# Designing a nanobody against a Dyadobacter lipocalin-like protein

The target is a lipocalin-like domain-containing protein from Dyadobacter.

Target sequence: MLFKKTVIYILICLATGLTFACDRAAGTPQEAAEMLTASSRWKIEEIAVNDAVTFKDGKMTQQFGGVDFQRYMETVEIKKDGVFSGVFNGESTPFLLKWQITDKNITIGAAEGGSKGEWTVRPDDVRQDSFVMKTRSTAYDYPRMTTIALKFKAER

Starting nanobody, numbered sequentially rather than by an antibody scheme: EVQLVESGGGLVQTGGSLRLSCTASGSKFRLRIFGWYRQVPGTQYELVAGINSLGITKYEDSVKGRFTISRDNAKNTLYLQMNSLKPEDTGMYYCAGFLFPAPYLSWGQGTQVTVSS

The predicted pose of the binder on its target:
Amino acid sequence: MLFKKTVIYILICLATGLTFACDRAAGTPQEAAEMLTASSRWKIEEIAVNDAVTFKDGKMTQQFGGVDFQRYMETVEIKKDGVFSGVFNGESTPFLLKWQITDKNITIGAAEGGSKGEWTVRPDDVRQDSFVMKTRSTAYDYPRMTTIALKFKAER
Amino acid sequence: EVQLVESGGGLVQTGGSLRLSCTASGSKFRLRIFGWYRQVPGTQYELVAGINSLGITKYEDSVKGRFTISRDNAKNTLYLQMNSLKPEDTGMYYCAGFLFPAPYLSWGQGTQVTVSS
């Protein structure tokens, strides 16, 4: 019974043409955290604002309001000690946030001293080589709400 | 993180001018996006003028041509030059800003502008 499921799983991976590992999302916030902290660095691939791609692979595709995507957080590290460390393109000093596991997801917010806003990472948005973090905030077009999604790829 | 302190408010007659200043303490001022907001008590905050890290500006329609937002990255200071002031410009004026991707605004304490008839 167990070996039949394993054989079916192997055949599905081969039939889809995936020659490496099957790409699966994390099932829990704990598994998501393990996957996020396993890579040493994550590189920005895509930014979407209100579900429209405005930045991809270092190239702006559309301008959104006053947000400056020419100056973006190019790389991030998610450290096991609860630190989210990001570096802007062309800078060397990191921007630090804190991350934590909740019942349903991972949250990323201001380091110490309390923040009103946060980013969310859902387990099903975390894969071995990619993840997405999302926020809803009035900060970017006050008083209007903006949804932002940042997609990262693992840097090998 | 950034701390913002406004100054330059006061009482002025219709047709007068004021210059508001906002001094920022903290890192990465040149990368931040700022705005001036105003509030009449009991109302919502209204964006008056905004400026991004590239110096591109935007204005609320009722202040276009009368107000000018600017920034001095060397002094970590944001300005609002207010000319041809009207009684309708009376309110508490706040500077606020953010550093993408942080999903929150940092707000100053506000400075009162009162325009008399």

All structures and outcomes here come from computation, not from experiment.

## CDR3 near target Y140 and I148

What does R30P+F100A+P103I do to the starting design, the first reference? In CDR1, R30 forms a salt bridge with target E91 near the like-charged R71. In CDR3, F100 lies against target V67, F69, Y140, I148 and L150, while P103 meets target G117, E118, W119, T135 and S137.

Prediction: The candidate scores far below the reference. It cannot be placed reliably on the target, and the loss cannot be assigned to any one change.

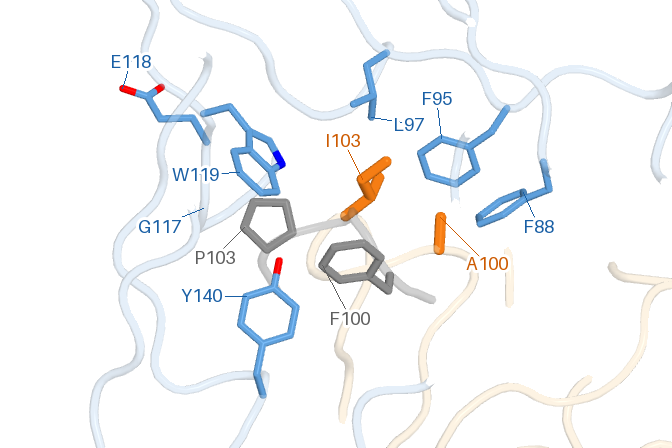
P103I and F100A laid onto the reference pose, with old side chains gray, new ones orange, and target residues including F88, W119 and Y140 blue. Dashes in these pictures mark polar contacts in a single prediction; the discussion ignores those that don't recur across predictions.

How does F100I fare alone, putting a branched aliphatic side chain where the ring meets target V67, Y140 and I148?

Prediction: Predicted binding is greatly reduced, and no dependable bound arrangement emerges. Hydrophobicity alone seems insufficient here, and the size and flat shape of phenylalanine probably matter.

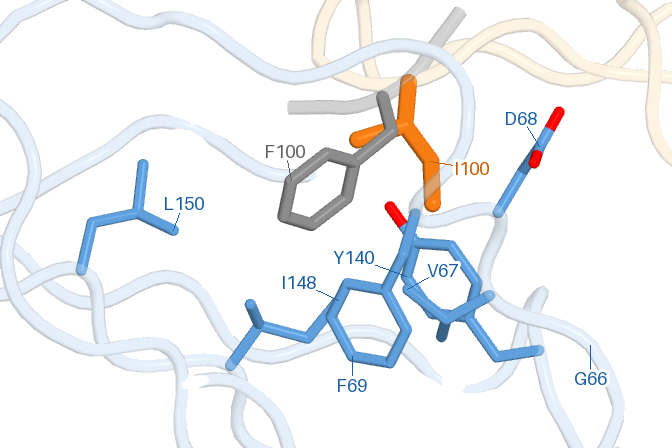
F100I among target V67, F69, Y140, I148 and L150.

What about F100T, which offers the same target patch a small, polar side chain?

Prediction: It ranks far lower, again with uncertain placement. Threonine probably leaves much of this nonpolar surface uncovered.

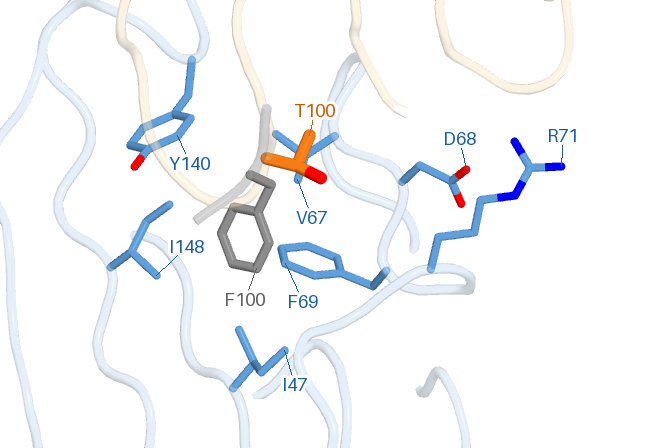
F100T laid onto the reference pose, near target I47, V67, F69, Y140 and I148.

## CDR1 and its neighbouring loops

What follows from K28F in CDR1, where the lysine only grazes target T93?

Prediction: This candidate comes out ahead and becomes the reference. F28 rests against target F88, T93 and F95, so the likely gain is an aromatic ring covering a surface that lysine leaves unused. Elsewhere, binder F100 picks up target Y72, and binder L54 leaves target D68.

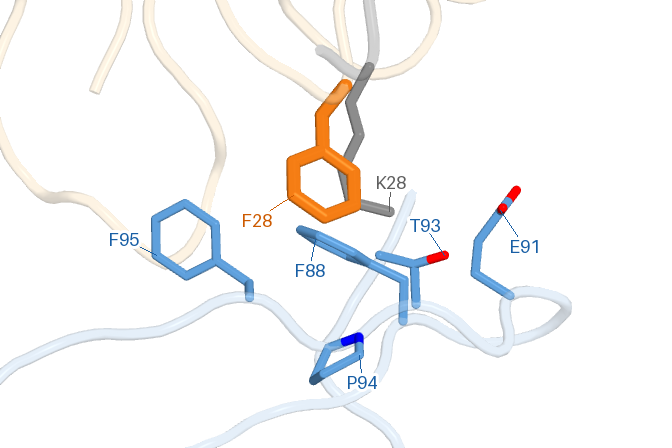
K28F beside target F88, T93 and F95.

How does the more polar I33E+L54T+Y104T compare? I33 in CDR1 and L54 in CDR2 lightly brush target D68 and Q70, respectively, while Y104 in CDR3 leans on target A110.

Prediction: It falls far behind the reference. E33 and T54 remain marginal, and T104 contacts target K116 instead of A110. Losing the tyrosine ring or placing an acid near target D68 could each be costly, but the effects are not separated.

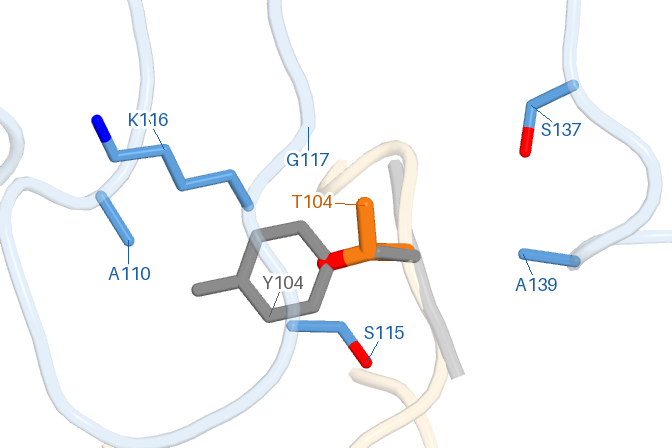
Y104T near target A110, K116 and G117.

What is the effect of F28Q+F100W+S106M? F28 covers target F88, T93 and F95, and F100 sits against target F69, Y72, Y140, I148 and L150. S106 in CDR3 has no consistent partner.

Prediction: The combination ranks far lower, with no trustworthy model of the complex. Removing the ring at 28 plausibly gives back the earlier gain, and tryptophan may be too large at 100, though neither is tested alone.

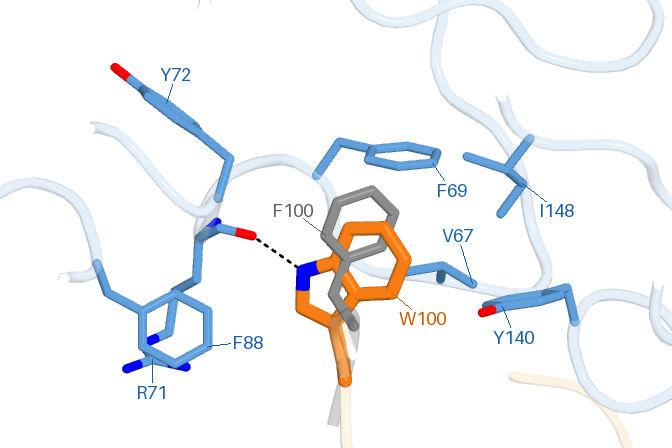
F100W among target F69, Y72, Y140 and I148.

What happens with Y104Q alone, which exchanges the ring on target A110 for a flexible amide?

Prediction: Predicted binding drops sharply. Q104 merely skims target S115, K116 and A139. Binder A102 loses target F95, and binder L105 and W107 lose target Y142, suggesting that the tyrosine helps seat this whole stretch of CDR3.

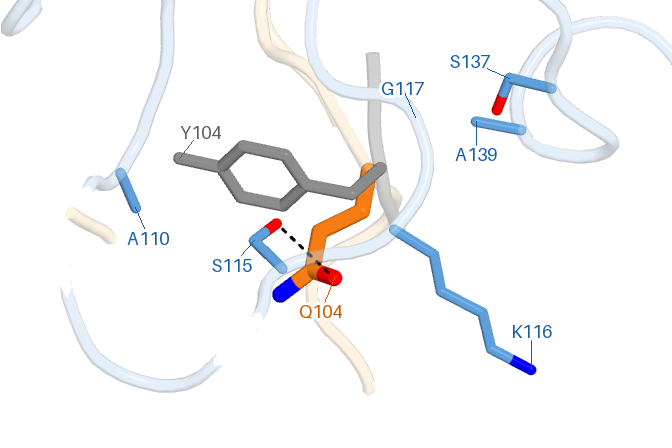
Y104Q with target A110, S115, K116 and A139.

## CDR3 at target W119 and A139

Where does P101I rank? This CDR3 proline touches target M73, F88 and F95, and its backbone hydrogen-bonds to target W119.

Prediction: It ranks higher and joins K28F in the reference. I101 keeps those interactions and also presses against target W119. Isoleucine probably fills this hydrophobic site more fully, enough to outweigh lost contacts such as that of binder F100 with target I148.

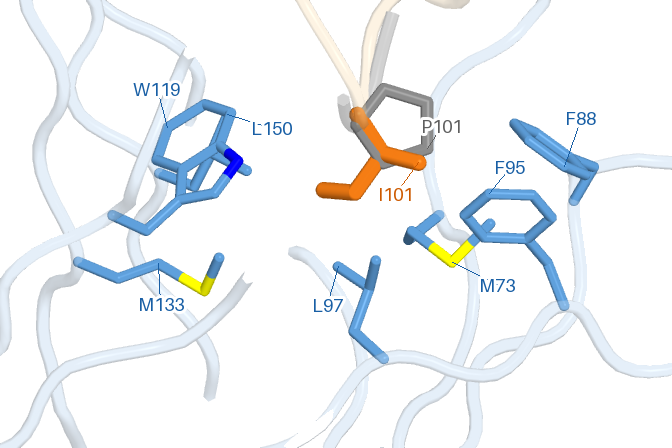
P101I surrounded by target M73, F88, F95, L97 and W119.

What comes of I33T+F98H+A102E? I33 is only just within reach of target D68. In CDR3, F98 lies on target A139 and Y140, and A102 on target F95.

Prediction: Predicted binding is improved, and all three changes enter the reference. H98 retains the packing and adds a hydrogen bond to the backbone of target A139, while T33 and E102 keep the old partners. Binder I101 also reaches target L97. A ring that can both pack and hydrogen-bond is a plausible explanation, but no change can be credited individually.

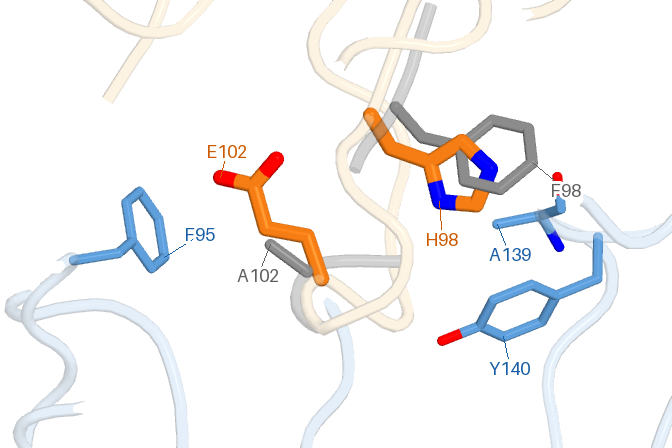
F98H and A102E with target F95, A139 and Y140.

## Around target F95 and the G66 to R71 loop

Does R32Y make a difference in CDR1, where the arginine has only glancing contact with target F95?

Prediction: The candidate scores about level with the reference and is not kept. Tyrosine engages target F95 no more closely, and binder N52 loses target D68. An aromatic ring apparently adds little unless it is positioned to pack.

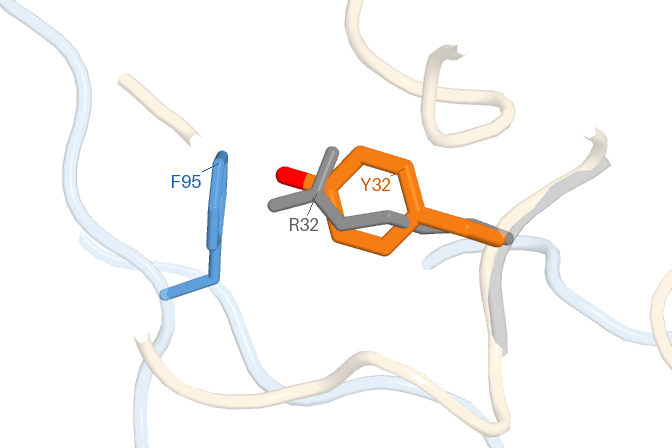
R32Y near target F95.

How does N52Y+L99R+I101M turn out? N52 in CDR2 contacts target D68, L99 in CDR3 covers target F88 and F95, and I101 nestles among target M73, F88, F95, L97 and W119.

Prediction: It comes out behind. Y52 hydrogen-bonds to the backbone of target G66, and M101 reaches target F84 and L150 while giving up L97. R99 keeps only target F95, and binder F28 also loses target F88. A charge beside these aromatic rings may cost more than the new contacts return, although L99R is not isolated.

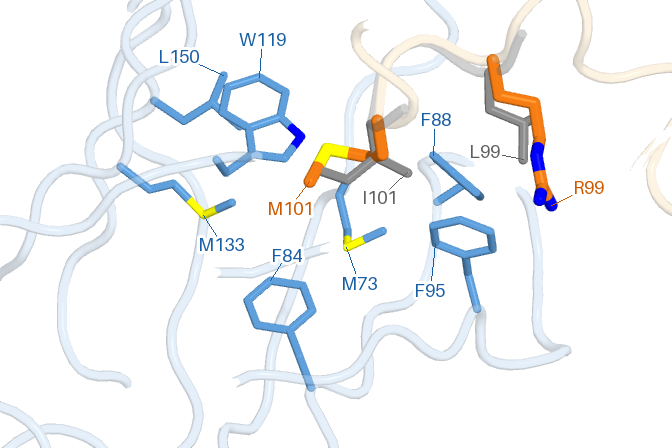
I101M and L99R among target M73, F84, F88, F95 and W119.

What if L54G removes the CDR2 side chain that now rests on target Q70?

Prediction: Predicted binding is essentially unchanged, and the reference keeps leucine. G54 scarcely reaches target Q70, and binder S53 and F100 lose a hydrogen bond and packing, respectively, with target R71. The leucine seems to contribute little overall.

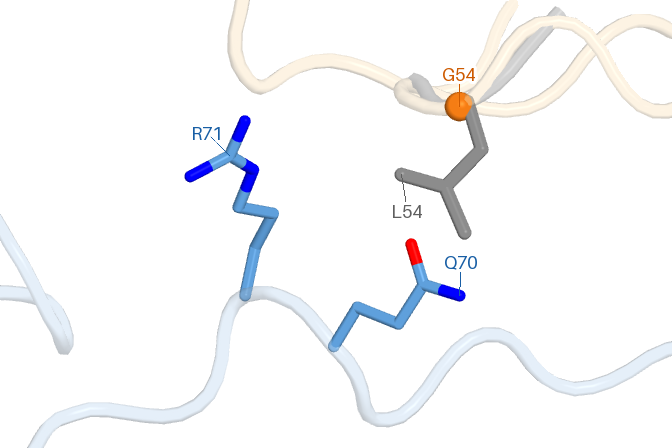
L54G beside target Q70 and R71.

## CDR3 along target K116 to W119

What does an aromatic ring do in P103F? The proline sits against target E118, W119, T135 and Y140, with a backbone hydrogen bond to target S137.

Prediction: This change scores far below the reference. F103 touches much the same surface but lacks the hydrogen bond. Farther away, binder F28 leaves target T93, and framework residues Y45 and K58 lose their hydrogen bond to target Y142 and salt bridge to target D141, respectively. The bulky ring may shift the whole nanobody.

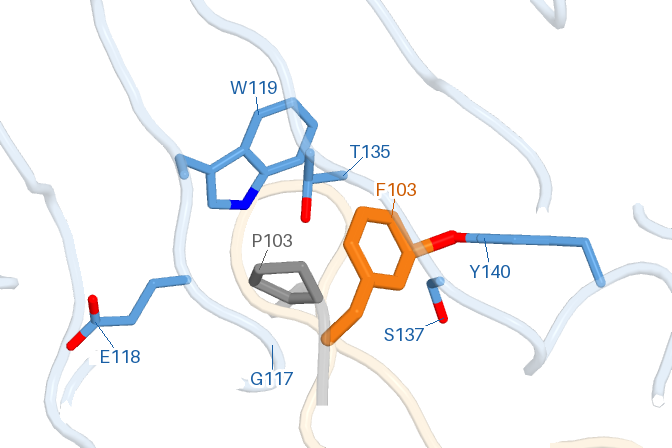
P103F against target G117, W119, T135, S137 and Y140.

And P103V, which puts a compact side chain on the proline's site by target W119 and T135?

Prediction: Valine ranks lower than the reference, though less severely than phenylalanine. The hydrogen bond to target S137 survives and binder L105 and W107 gain target Y142, but the same F28, Y45 and K58 interactions disappear. Proline's constrained backbone probably matters as well as its size.

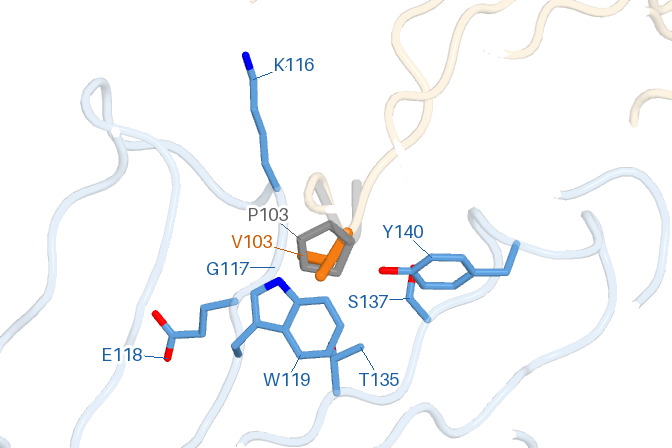
P103V with target G117, E118, W119, T135 and S137.

How does P103V+Y104G+L105D compare? Besides that proline, it replaces Y104, now on target A110, K116 and G117, and L105, on target A139.

Prediction: The candidate ends up far behind. V103 makes the same contacts as it does alone, G104 and D105 hardly meet the target, and binder H98 loses its hydrogen bond to target A139. The drop exceeds that of P103V, suggesting an added cost from lost packing at 104, 105 or both.

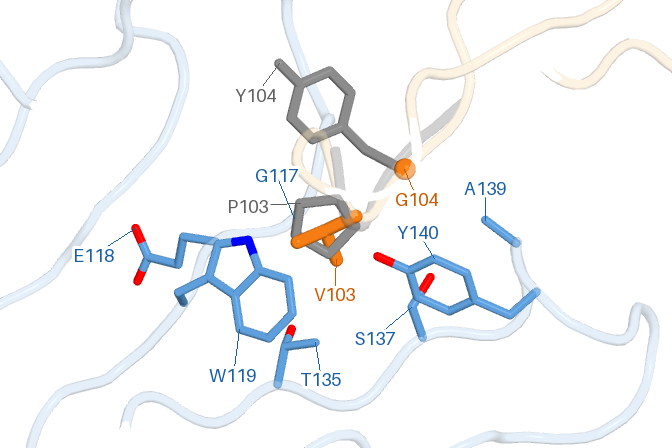
P103V and Y104G near target G117, W119, S137 and A139.

What results from T33L+S53L+Y104G? T33 brushes target D68, S53 in CDR2 hydrogen-bonds to target D68 and R71, and Y104 spans target A110, K116 and G117.

Prediction: Predicted binding is much reduced. L33 finds no stable partner, L53 loses the hydrogen bonds, and G104 trades packing for a backbone-to-backbone hydrogen bond with target K116. The missing serine hydroxyl and tyrosine ring may both contribute.

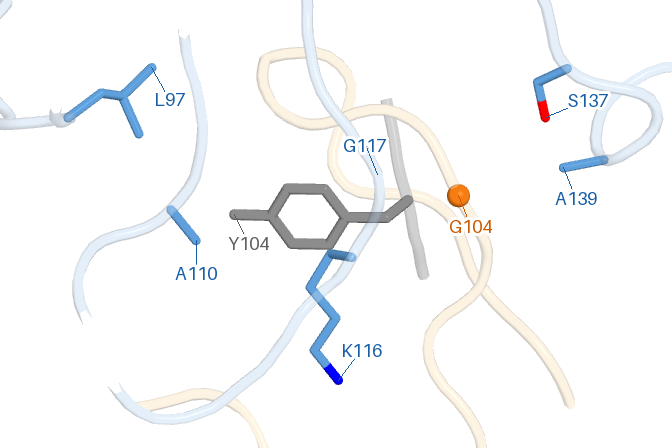
Y104G beside target A110, K116 and G117.

## The interface as a whole

The best design carries K28F+I33T+F98H+P101I+A102E and ranks far above the starting nanobody in the prediction.

Final sequence: EVQLVESGGGLVQTGGSLRLSCTASGSFFRLRTFGWYRQVPGTQYELVAGINSLGITKYEDSVKGRFTISRDNAKNTLYLQMNSLKPEDTGMYYCAGHLFIEPYLSWGQGTQVTVSS

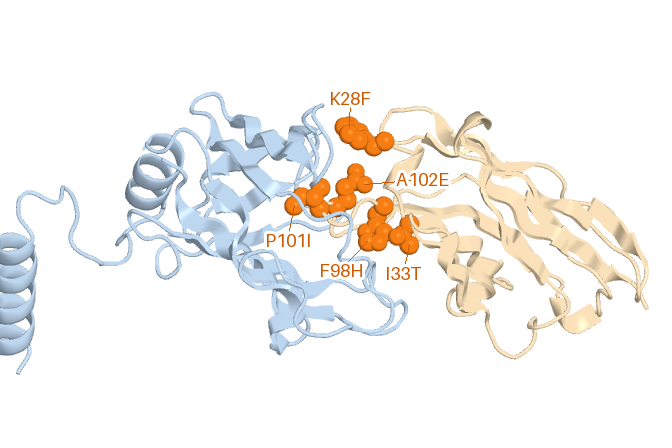
The final complex, with the target pale blue, the binder pale orange, and side chains that differ from the start as orange spheres.

The predictions favor a CDR3 closely fitted to the target's hydrophobic surface, with phenylalanine at 100, isoleucine at 101, proline at 103 and tyrosine at 104. They also favor phenylalanine at 28 in CDR1, which joins binder L99 over target F88 and F95. The changes to F28 and I101 each improve predicted binding alone, whereas T33, H98 and E102 are supported only as a group.

Around this core, the favored model has polar links from binder S53 to target D68 and R71, from binder H98 to target A139, and from binder R30 and K58 to target E91 and D141. Binder positions 32 and 54 appear more tolerant.

The predictions argue against smaller side chains at 100, replacing the proline at 103 (especially with a bulky ring), and removing the ring at 104. Tryptophan at 100, a charge at 99 or 105, and leucine at 53 also look unfavorable, though that evidence comes only from combined changes.